# Designing an Antibody Fv Against an HMA Domain

How does a binder grip a surface that is greasy in one place and charged in the next? The site here is on an HMA domain-containing protein from the Terrabacteria group; such domains typically bind metal ions. One helix offers P54, E55, Q58, K59, E62 and D63. A neighboring strand offers E69, T70, V71, K72 and V73, and a loop with G65, E67 and V68 lies between them in sequence. Acidic groups want positive or hydrogen-bonding partners, while valines want nonpolar ones.

Our binder is an antibody Fv. Residues marked VH or VL belong to it, and all others belong to the target. Numbering runs sequentially along each chain. Structures and binding outcomes alike are a prediction model's presumably reasonable guesses; nothing here was measured.

Target sequence: MMKKMIIQLGTLTCPSCMQKIENAVSQQKGVENVKVLFNASKVKADFQAEQTSPEVLQKVIEDLGYEVETVKVKELS

Starting design: VH: EVQLQQSGAELVKPGASVKLSCTASGFTVSTVRMHWVKQRPEQGLEWIGRIQALFDSTKYDPKFQGKATITADTSSNAAYLQLSSLTSEDTAVYFCARGFTRLDYWGQGTLVTVSS VL: DIVLTQSPASLAVSLGQRATISCRASESLLKSGVNLLHWYQQKPGQPPKLLIYRASNLQSGIPTRFSGSGSRTDFTLTINPVEADDVATYYCQQSFRLPWAFGGGTKLEIK

A model of the two together, with the target as the first chain:
């Protein structure tokens, strides 16, 4: 079942942060359509709930040292 | 505007239980981690634990295992702290706060007084 | 568990002077280039208020006379110049590992 994770980060200040986050999240199994919105400091990703979880994806971002402010999960229609 | 409104002061007897509430406005509790912090009058701040309601995930300081139960309710947009088997050591102000790595917003605190 | 040791326990400073508060951690708080150490101010009868996050970042709405420095295990909160409104207790807090810990506090007074 496909779901969308939306993570609000603390203000991103470097362009290389986008690539680091995108690479790390995209490498997770069952993840597609990763978007890092620099000006909004948001990360969006689609994931297969059977293959990964939003908790795993949140941890990937936290382990890179980026500040998470909110996390939402939506079902895809 | 972000606010955390806590329930009123409690005067309770030893051995009883109490459940404190922390109601959020300006954000949804399911999108953050909510924390509880104890402060005794002559001592500093003690982290009790936190909940991330999105994952139904709670974590506690081992000192509060069995004493404290943290829950959240999305429909009321609130987090709760239940304290059981109260003793005089539980007399304190209890704060709720939100944050993932830092506690950027705090409730006003709830005084719990345990008195025979 | 990580222990945070604050010094001094109390401090009396004249208006307009500099106050320096130390927080020492029992192990490094550096994770991926970020120091997970935060500072709070608490006035009597009020909740703590976040001042400084990640060692040196000033929280929105906090005056620039507050600053933080340090890395790994040794951290400092500086208030310069001290004003009457700064009478409070100051706490450091680590978010590096559960359980989270607060320092024992430093009470600032005006002499």
């Amino acid at each position: 079942m496909m779901k969308k994770m939306i993570i609000q980060l603390g203000t991103l200040t470097c362009p290389s942060c986008m690539q680091k986050i995108e690479n790390a999240v995209s490498q997770q199994k069952g993840v597609e359509n990763v978007k890092v919105l620099f000006n909004a400091s948001k990360v969006k990703a689609d994931f297969q709930a059977e293959q990964t979880s939003p908790e795993v994806l949140q941890k990937v971002i936290e382990d890179l040292g980026y500040e998470v402010e909110t996390v939402k999960v939506k079902e895809l229609s | 505007e972000v606010q955390l409104q806590q329930s009123g002061a409690e005067l309770v007897k030893p051995g009883a239980s109490v459940k404190l509430s922390c109601t959020a406005s300006g954000f949804t509790v399911s999108t953050v981690r909510m924390h509880w912090v104890k402060q005794r009058p002559e001592q500093g701040l003690e982290w009790i634990g936190r909940i991330q309601a999105l994952f139904d995930s709670t974590k506690y300081d081992p000192k509060f295992q069995g004493k404290a139960t943290i829950t959240a309710d999305t429909s009321s947009n609130a987090a709760y702290l239940q304290l059981s088997s109260l003793t005089s050591e539980d007399t304190a102000v209890y704060f709720c706060a939100r944050g993932f790595t830092r506690l950027d917003y705090w409730g006003q605190g709830t005084l719990v007084t345990v008195s025979s | 568990d990580i222990v945070l040791t604050q010094s001094p326990a109390s401090l009396a400073v004249s208006l307009g002077q500099r106050a320096t508060i130390s927080c020492r951690a029992s192990e490094s708080l550096l994770k991926s280039g970020v120091n997970l150490l935060h500072w709070y101010q608490q006035k009597p009868g009020q909740p703590p208020k976040l001042l400084i996050y990640r060692a040196s970042n000033l929280q929105s709405g906090i005056p620039t006379r507050f600053s933080g420095s340090g890395s790994r295990t040794d951290f400092t909160l500086t208030i310069n110049p001290v004003e009457a409104d700064d009478v409070a207790t100051y706490y450091c807090q680590q978010s590096f590992r559960l359980p989270w810990a607060f320092g024992g506090g430093t009470k600032l007074e005006i002499k």

Each variant is made from the best design so far, which at first is the starting design.

## 1. VH S30Y with VL R54K

Problem: VH S30, in CDR-H1, makes only slight contact with target V71. VL R54, in CDR-L2, forms a salt bridge with target E67. One swap brings in a large aromatic ring; the other keeps the positive charge but changes its carrier. With respect to the target, is this variant predicted to improve on the best design so far?

Solution: No, it is predicted to be a step backward, so neither swap is carried forward. The model gives no dependable pose, so we cannot see what replaces the old contacts. Lysine could still pair with E67, so charge alone doesn't explain the loss, and the two swaps cannot be separated.

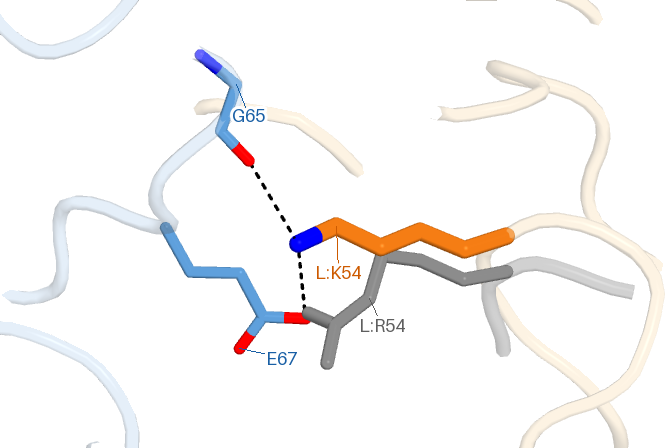
VL R54K, with the old side chain in gray, the new one in orange, and target residues G65 and E67 in blue. Throughout, dashed lines are the polar contacts of just the one model drawn; the text counts only contacts that most of the models share.

## 2. VH Q52I with VH F100M

Problem: VH Q52, in CDR-H2, hydrogen-bonds to target Q58. VH F100, in CDR-H3, packs against V68, E69 and V71. The variant swaps a polar side chain for a greasy one and an aromatic ring for a flexible chain. Gain, loss or neutral for predicted binding?

Solution: Loss, and a large one by prediction; the best design so far stands. No trustworthy pose comes back. Isoleucine's side chain cannot hydrogen-bond to Q58, which probably hurts, but the share owed to F100M is unknown.

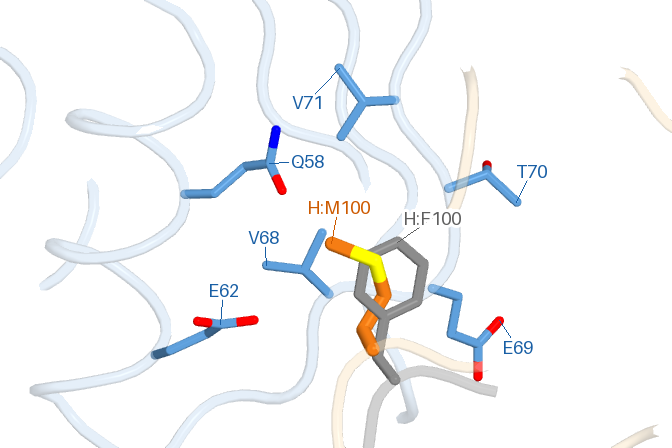
VH F100M beside target residues Q58, E62, V68, E69, T70 and V71.

## 3. VL Y53R

Problem: VL Y53 is a framework residue right next to CDR-L2, and it only grazes target E67. The swap puts a positive charge there, beside the arginine already at VL 54. Should we expect it to boost binding?

Solution: Yes, a boost is predicted, and VL R53 joins the best design so far. The new arginine forms a salt bridge with E67, and VL R54 now packs against that same glutamate as well. The likely reason is simple: a positive charge suits an acidic partner better than a neutral ring does.

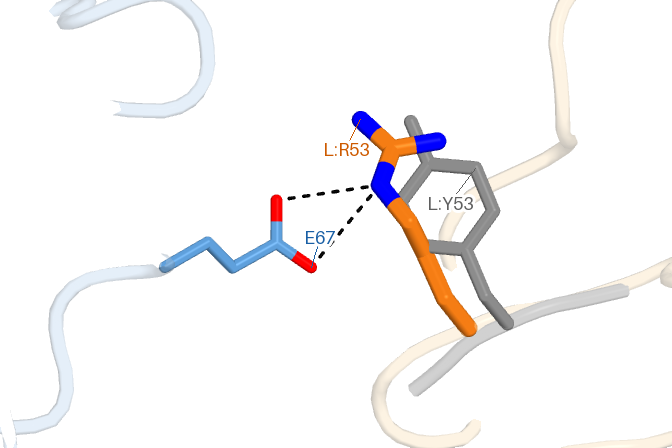
VL Y53R beside target residue E67.

## 4. VH S57K, VH F100L and VL R53Y

Problem: VH S57, in CDR-H2, lightly touches target E55. VH F100 now packs on Q58 as well as V68, E69 and V71. VL R53 holds its salt bridge with E67, and this variant returns it to tyrosine. Would the result bind the target less well than the best design so far?

Solution: Yes, much less well, by prediction, and all three swaps are dropped. With no reliable pose, we can't tell whether VH K57 ever meets E55. Losing the charge at VL 53 fits the decline, though it need not account for all of it.

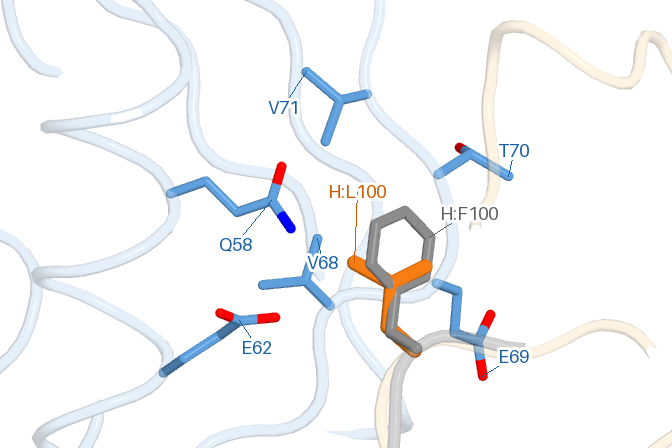
VH F100L beside target residues Q58, E62, V68, E69, T70 and V71.

## 5. VH L54Y

Problem: VH L54, in CDR-H2, packs on target V71 and V73, a greasy side chain against two greasy partners. Tyrosine is larger and carries a hydroxyl. Keep or toss, on predicted binding?

Solution: Toss; binding is predicted to worsen greatly. This swap stands alone, so the decline belongs to it. The model finds no pose worth trusting, but tyrosine's extra bulk may not fit where leucine did.

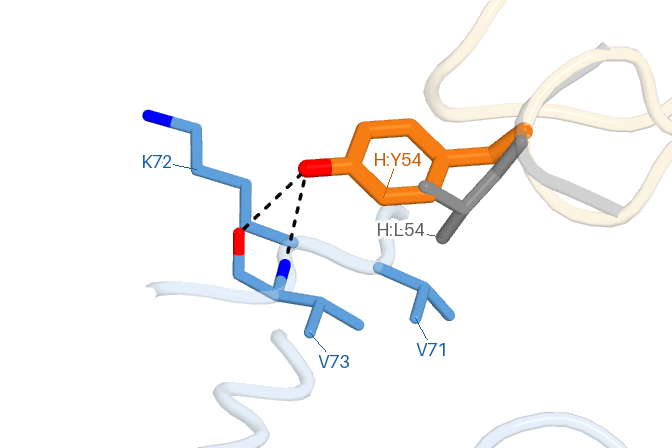
VH L54Y beside target residues V71, K72 and V73.

## 6. VH L54V with VH F55I

Problem: VH L54 still packs on V71 and V73, and its neighbor VH F55 packs on P54 and E55. Both swaps keep the side chains nonpolar but make them smaller. Is the predicted result a stronger or a weaker binder?

Solution: Neither; it is predicted to be comparable, and the best design so far keeps its leucine and phenylalanine. VH V54 retains V73 but not V71, while VH I55 keeps both of its partners. VL R54 adds a side-chain hydrogen bond to the backbone of G65. Preserving the nonpolar character probably softens the change, at least for this pair together.

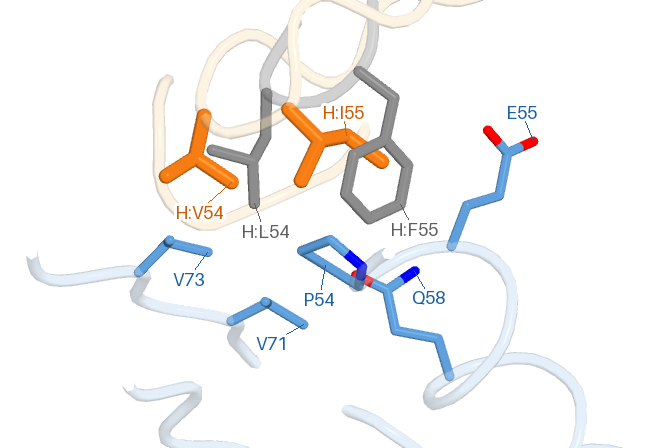
VH L54V and VH F55I beside target residues P54, E55, Q58, V71 and V73.

## 7. VH R102K with VH D104S

Problem: Both positions are in CDR-H3. VH R102 forms salt bridges with target E67 and E69, whereas VH D104 has no steady contact. The variant trades one positive residue for another and removes a negative one. Is it predicted to improve on the best design so far?

Solution: Yes, by a wide margin, and both swaps are carried forward. Yet the listed contacts hardly move: VH K102 keeps both salt bridges, and VH S104 touches nothing steadily. Removing a negative charge from a binder that faces several acidic residues may help, but the pair was not split to check.

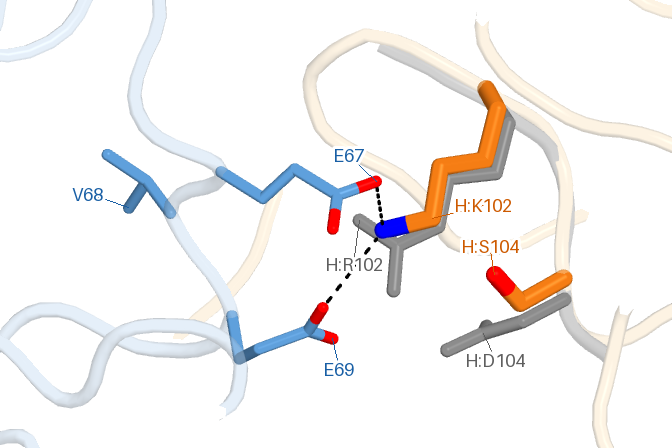
VH R102K and VH D104S beside target residues E67, V68 and E69.

## 8. VH F55R, VH S57Y and VH R98N

Problem: VH F55 packs on P54, E55 and Q58. VH S57 brushes E55, and VH R98, in CDR-H3, lightly touches E69 and T70. An arginine near E55 sounds attractive, but it costs the aromatic ring. Gain, loss or neutral, as predicted?

Solution: Loss, and a large one in the model's estimate; none of the three is kept. No firm pose emerges to show whether VH R55 finds E55. Giving up the ring's nonpolar packing may cost more than a new charge returns, but three swaps moved at once.

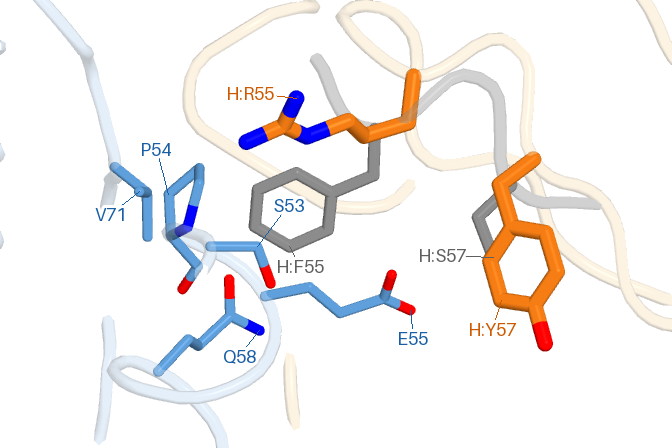
VH F55R and VH S57Y, laid onto the earlier design's pose, beside target residues S53, P54, E55, Q58 and V71.

## 9. VH T31L with VH F100I

Problem: VH T31, in CDR-H1, packs on T70 and shares a backbone-to-backbone hydrogen bond with V71. VH F100 packs on Q58, V68, E69, T70 and V71. Both replacements are greasy and neither is aromatic. Should we expect a boost?

Solution: No, a decline is predicted, and the best design so far is unchanged. VH L31 keeps the backbone bond and packs on T70 and K72. VH I100 holds Q58, V68 and T70 but loses E69 and V71. VH T101 now packs on E67 and V68, and VH K102 on E67. Isoleucine's smaller, nonaromatic side chain probably covers less of the strand.

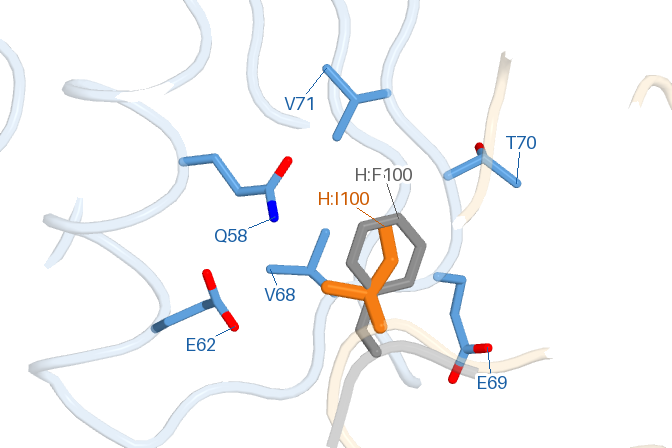
VH F100I beside target residues Q58, E62, V68, E69, T70 and V71.

## 10. VH S30D, VH T101S and VL F96H

Problem: VH S30 makes slight contact with V71. VH T101, in CDR-H3, and VL F96, in CDR-L3, have no steady target contact. So these are swaps at the margins of the interface. Would the variant bind less well than the best design so far?

Solution: No, it is predicted to bind better, and all three swaps are carried forward. None of the edited positions gains a steady contact. Instead VL K31, which was not edited, forms a salt bridge with target D63. That opposite-charge pair may contribute, but the contacts don't show which swap, if any, brought it about.

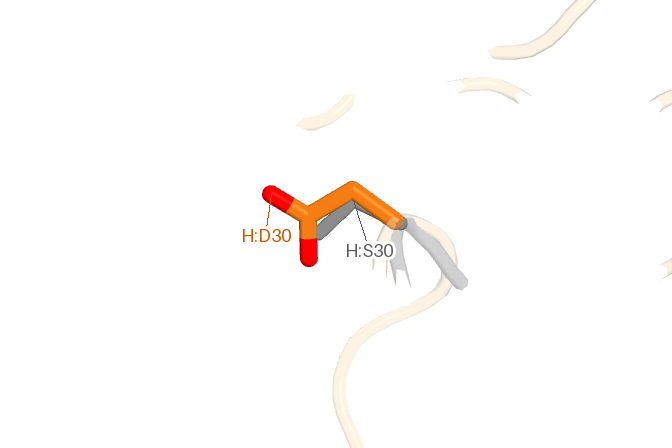
VH S30D, with no target residue close enough to be drawn.

## 11. VH L54S, VH F100W and VL R53Q

Problem: VH L54 packs on V71 and V73, and VH F100 on Q58, V68, E69, T70 and V71. VL R53 both packs on E67 and forms a salt bridge with it. The variant offers a small polar residue, a larger aromatic one and a neutral one. Keep or toss, on predicted binding?

Solution: Toss; binding is predicted to fall sharply. The model offers no pose it can stand behind. Serine gives the valines little nonpolar surface and glutamine cannot form the salt bridge, so either could plausibly hurt. The tryptophan's part stays hidden.

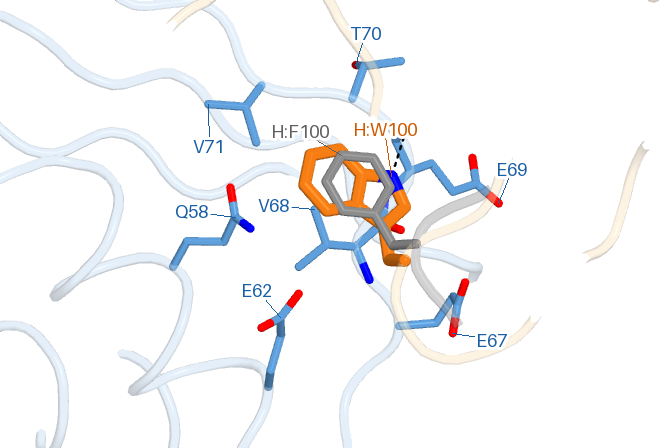
VH F100W beside target residues Q58, E62, E67, V68, E69, T70 and V71.

## 12. VH R98K with VL S32G

Problem: VH R98 lightly touches E69 and T70. The side chain of VL S32, in CDR-L1, hydrogen-bonds to the backbone of D63, and glycine has no side chain to do that. Is the predicted binder stronger or weaker?

Solution: Weaker, by prediction, so both swaps are set aside. VH K98 loses its light touch. VL G32 makes only slight contact with K20, D63, L64 and G65, although VL K31 now also packs on D63. The missing serine hydrogen bond is a reasonable suspect, not a proven one.

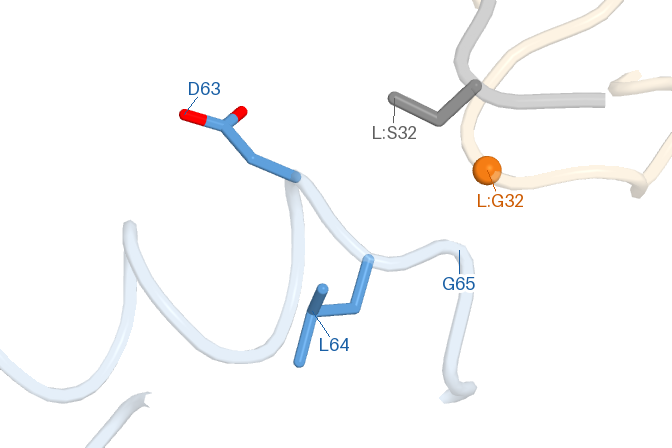
VL S32G beside target residues D63, L64 and G65.

## 13. VH V32L

Problem: VH V32, in CDR-H1, makes slight contact with E69 and T70. Leucine is just as greasy and only a little larger. Is this single swap predicted to improve on the best design so far?

Solution: No, it is predicted to be a large step backward. VH L32 still grazes T70, but VH K102 loses its salt bridge with E67. There are gains too: VH S57 hydrogen-bonds to E55, and VL S32 packs on L64. The lost charge pair may matter more than those, though the contacts don't fully explain so large a drop.

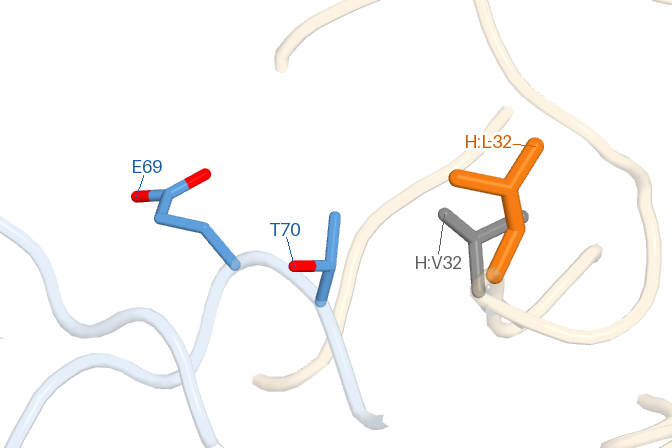
VH V32L beside target residues E69 and T70.

## 14. VH F100G

Problem: VH F100 packs on Q58, V68, E69, T70 and V71. Here it is swapped alone, for a residue with no side chain at all. Gain, loss or neutral for predicted binding?

Solution: Loss, predicted to be plain rather than large, and phenylalanine stays. The backbones of VH G100 and VH S101 now hydrogen-bond to E67, and VH K102 packs on it. Elsewhere, VH L54 no longer packs on V73, and VL K31 and VL R53 lose their salt bridges with D63 and E67. The new bonds probably don't make up for the ring's lost packing.

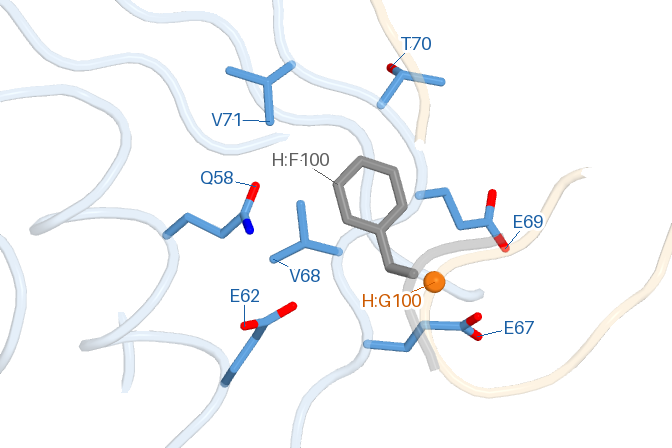
VH F100G beside target residues Q58, E62, E67, V68, E69, T70 and V71.

## 15. VH F55L with VH F100N

Problem: Two aromatic rings are at stake. VH F55 packs on P54, E55 and Q58; VH F100 packs on Q58, V68, E69, T70 and V71. One becomes leucine, the other a polar asparagine. Should we expect a boost?

Solution: No, expect a steep decline, the model suggests. VH L55 keeps P54 and E55 but drops Q58. VH N100 packs only on V68, while its side chain hydrogen-bonds to the backbones of V68 and E69. VL S32 also packs on L64. Polar bonds seem a poor trade for so much packing, though the two swaps share the blame.

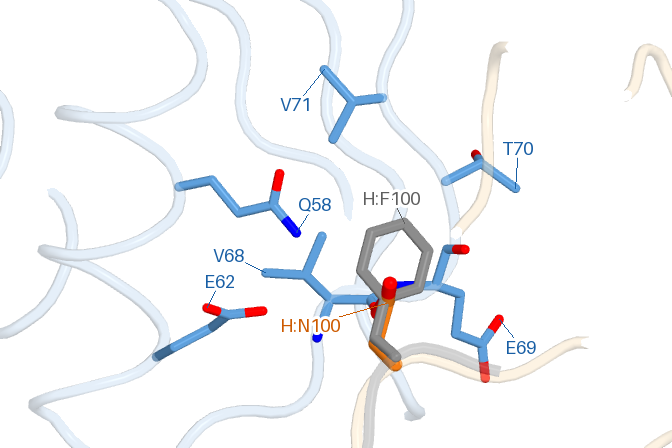
VH F100N beside target residues Q58, E62, V68, E69, T70 and V71.

## 16. VH V32I, VH R33K and VH F100W

Problem: VH V32 grazes E69 and T70, VH R33 in CDR-H1 forms a salt bridge with E62, and VH F100 packs across Q58, V68, E69, T70 and V71. Each swap preserves the broad character: greasy, positive, aromatic. Would this variant bind less well than the best design so far?

Solution: Yes, far less well, according to the prediction, and nothing is carried forward. The pose is too uncertain to read. Broad character is evidently not enough here; tryptophan's greater size may be a problem, but the three swaps can't be told apart.

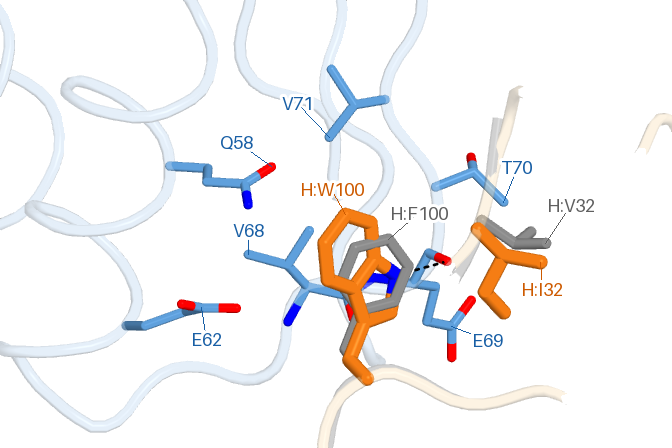
VH V32I and VH F100W beside target residues Q58, E62, V68, E69, T70 and V71.

## 17. VH T31W, VH L54H and VH S57P

Problem: VH T31 shares its backbone hydrogen bond with V71, VH L54 packs on V71 and V73, and VH S57 lightly touches E55. The variant brings in a bulky ring, a polar ring and a rigid proline. Keep or toss, on predicted binding?

Solution: Toss; a large loss is predicted. Again no pose is secure enough to show new contacts. Histidine is more polar than leucine and so probably suits the two valines less well, but the other swaps may do harm too.

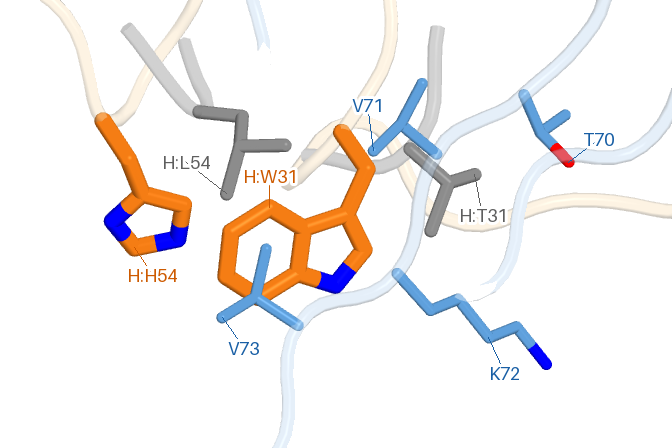
VH T31W and VH L54H beside target residues T70, V71, K72 and V73.

## 18. VH F55E

Problem: VH F55 packs on P54, E55 and Q58. Glutamate would set a negative charge near the target's own E55. Is the predicted binder stronger or weaker?

Solution: Much weaker, by prediction, and this swap acts alone. VH E55 still packs on P54 and E55, and its side chain hydrogen-bonds to the backbone of E55, but the like charges sit close. VH R33 shifts its salt bridge from E62 to E55, VH R50 also pairs with E55, and VH L54 packs on P54. VL K31 loses D63. Repulsion between the two glutamates is a likely part of the cost.

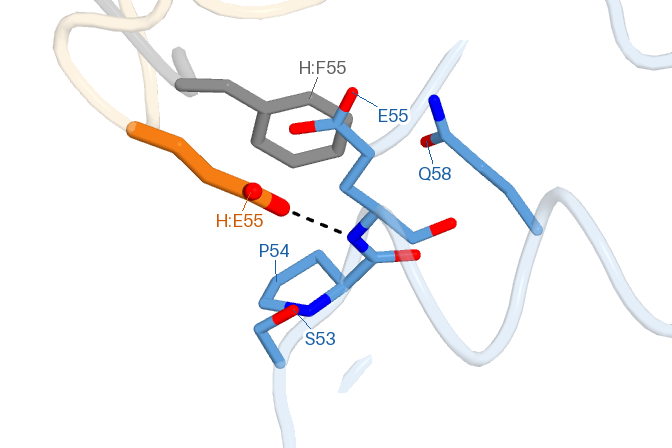
VH F55E beside target residues S53, P54, E55 and Q58.

## What this target wants from a binder

The overall best is the variant with VH S30D, VH T101S and VL F96H, added to the earlier VL Y53R, VH R102K and VH D104S. It is predicted to bind far better than the starting design.

Final design: VH: EVQLQQSGAELVKPGASVKLSCTASGFTVDTVRMHWVKQRPEQGLEWIGRIQALFDSTKYDPKFQGKATITADTSSNAAYLQLSSLTSEDTAVYFCARGFSKLSYWGQGTLVTVSS VL: DIVLTQSPASLAVSLGQRATISCRASESLLKSGVNLLHWYQQKPGQPPKLLIRRASNLQSGIPTRFSGSGSRTDFTLTINPVEADDVATYYCQQSHRLPWAFGGGTKLEIK

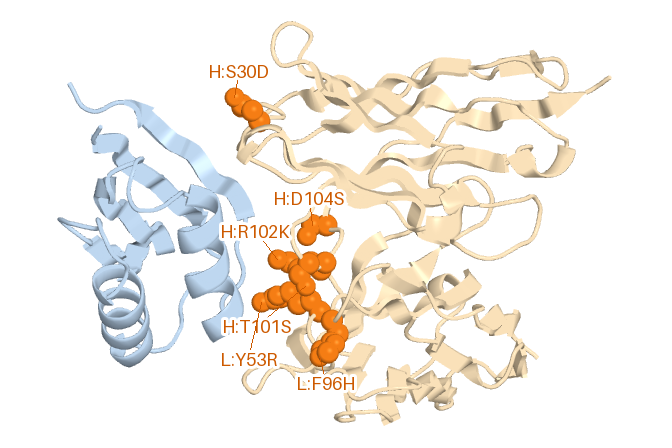
The whole final complex, with the target in pale blue, the binder in pale orange, and side chains that differ from the start as orange spheres.

What do the predictions favor? Against the strand, a nonpolar, leucine-sized side chain at VH 54, facing V71 and V73. Tyrosine alone fails there, and serine and histidine fail in company; valine holds level when paired with VH F55I. At VH 55, keep a nonpolar side chain over P54, E55 and Q58, and avoid a negative charge. Isoleucine is tolerated in that same pair, while arginine and leucine appear only in losing combinations.

At VH 100, phenylalanine is favored. Every replacement tried there is predicted to lose, but only glycine was tested alone, so the others' own costs are uncertain.

For the acidic patches, use positive charge: VL R53 and VL R54 toward E67, VH K102 toward E67 and E69, VH R33 toward E62, and VL K31 toward D63. Only VL Y53R shows a gain by itself. Keep the polar side chains of VH Q52 and VL S32, which hydrogen-bond to Q58 and the D63 backbone, though their swaps were never isolated. Leave VH V32 alone, since even leucine is predicted to cost a great deal. And look beyond direct contacts: two of the gains came with swaps at positions that barely meet the target, for reasons the contacts leave open.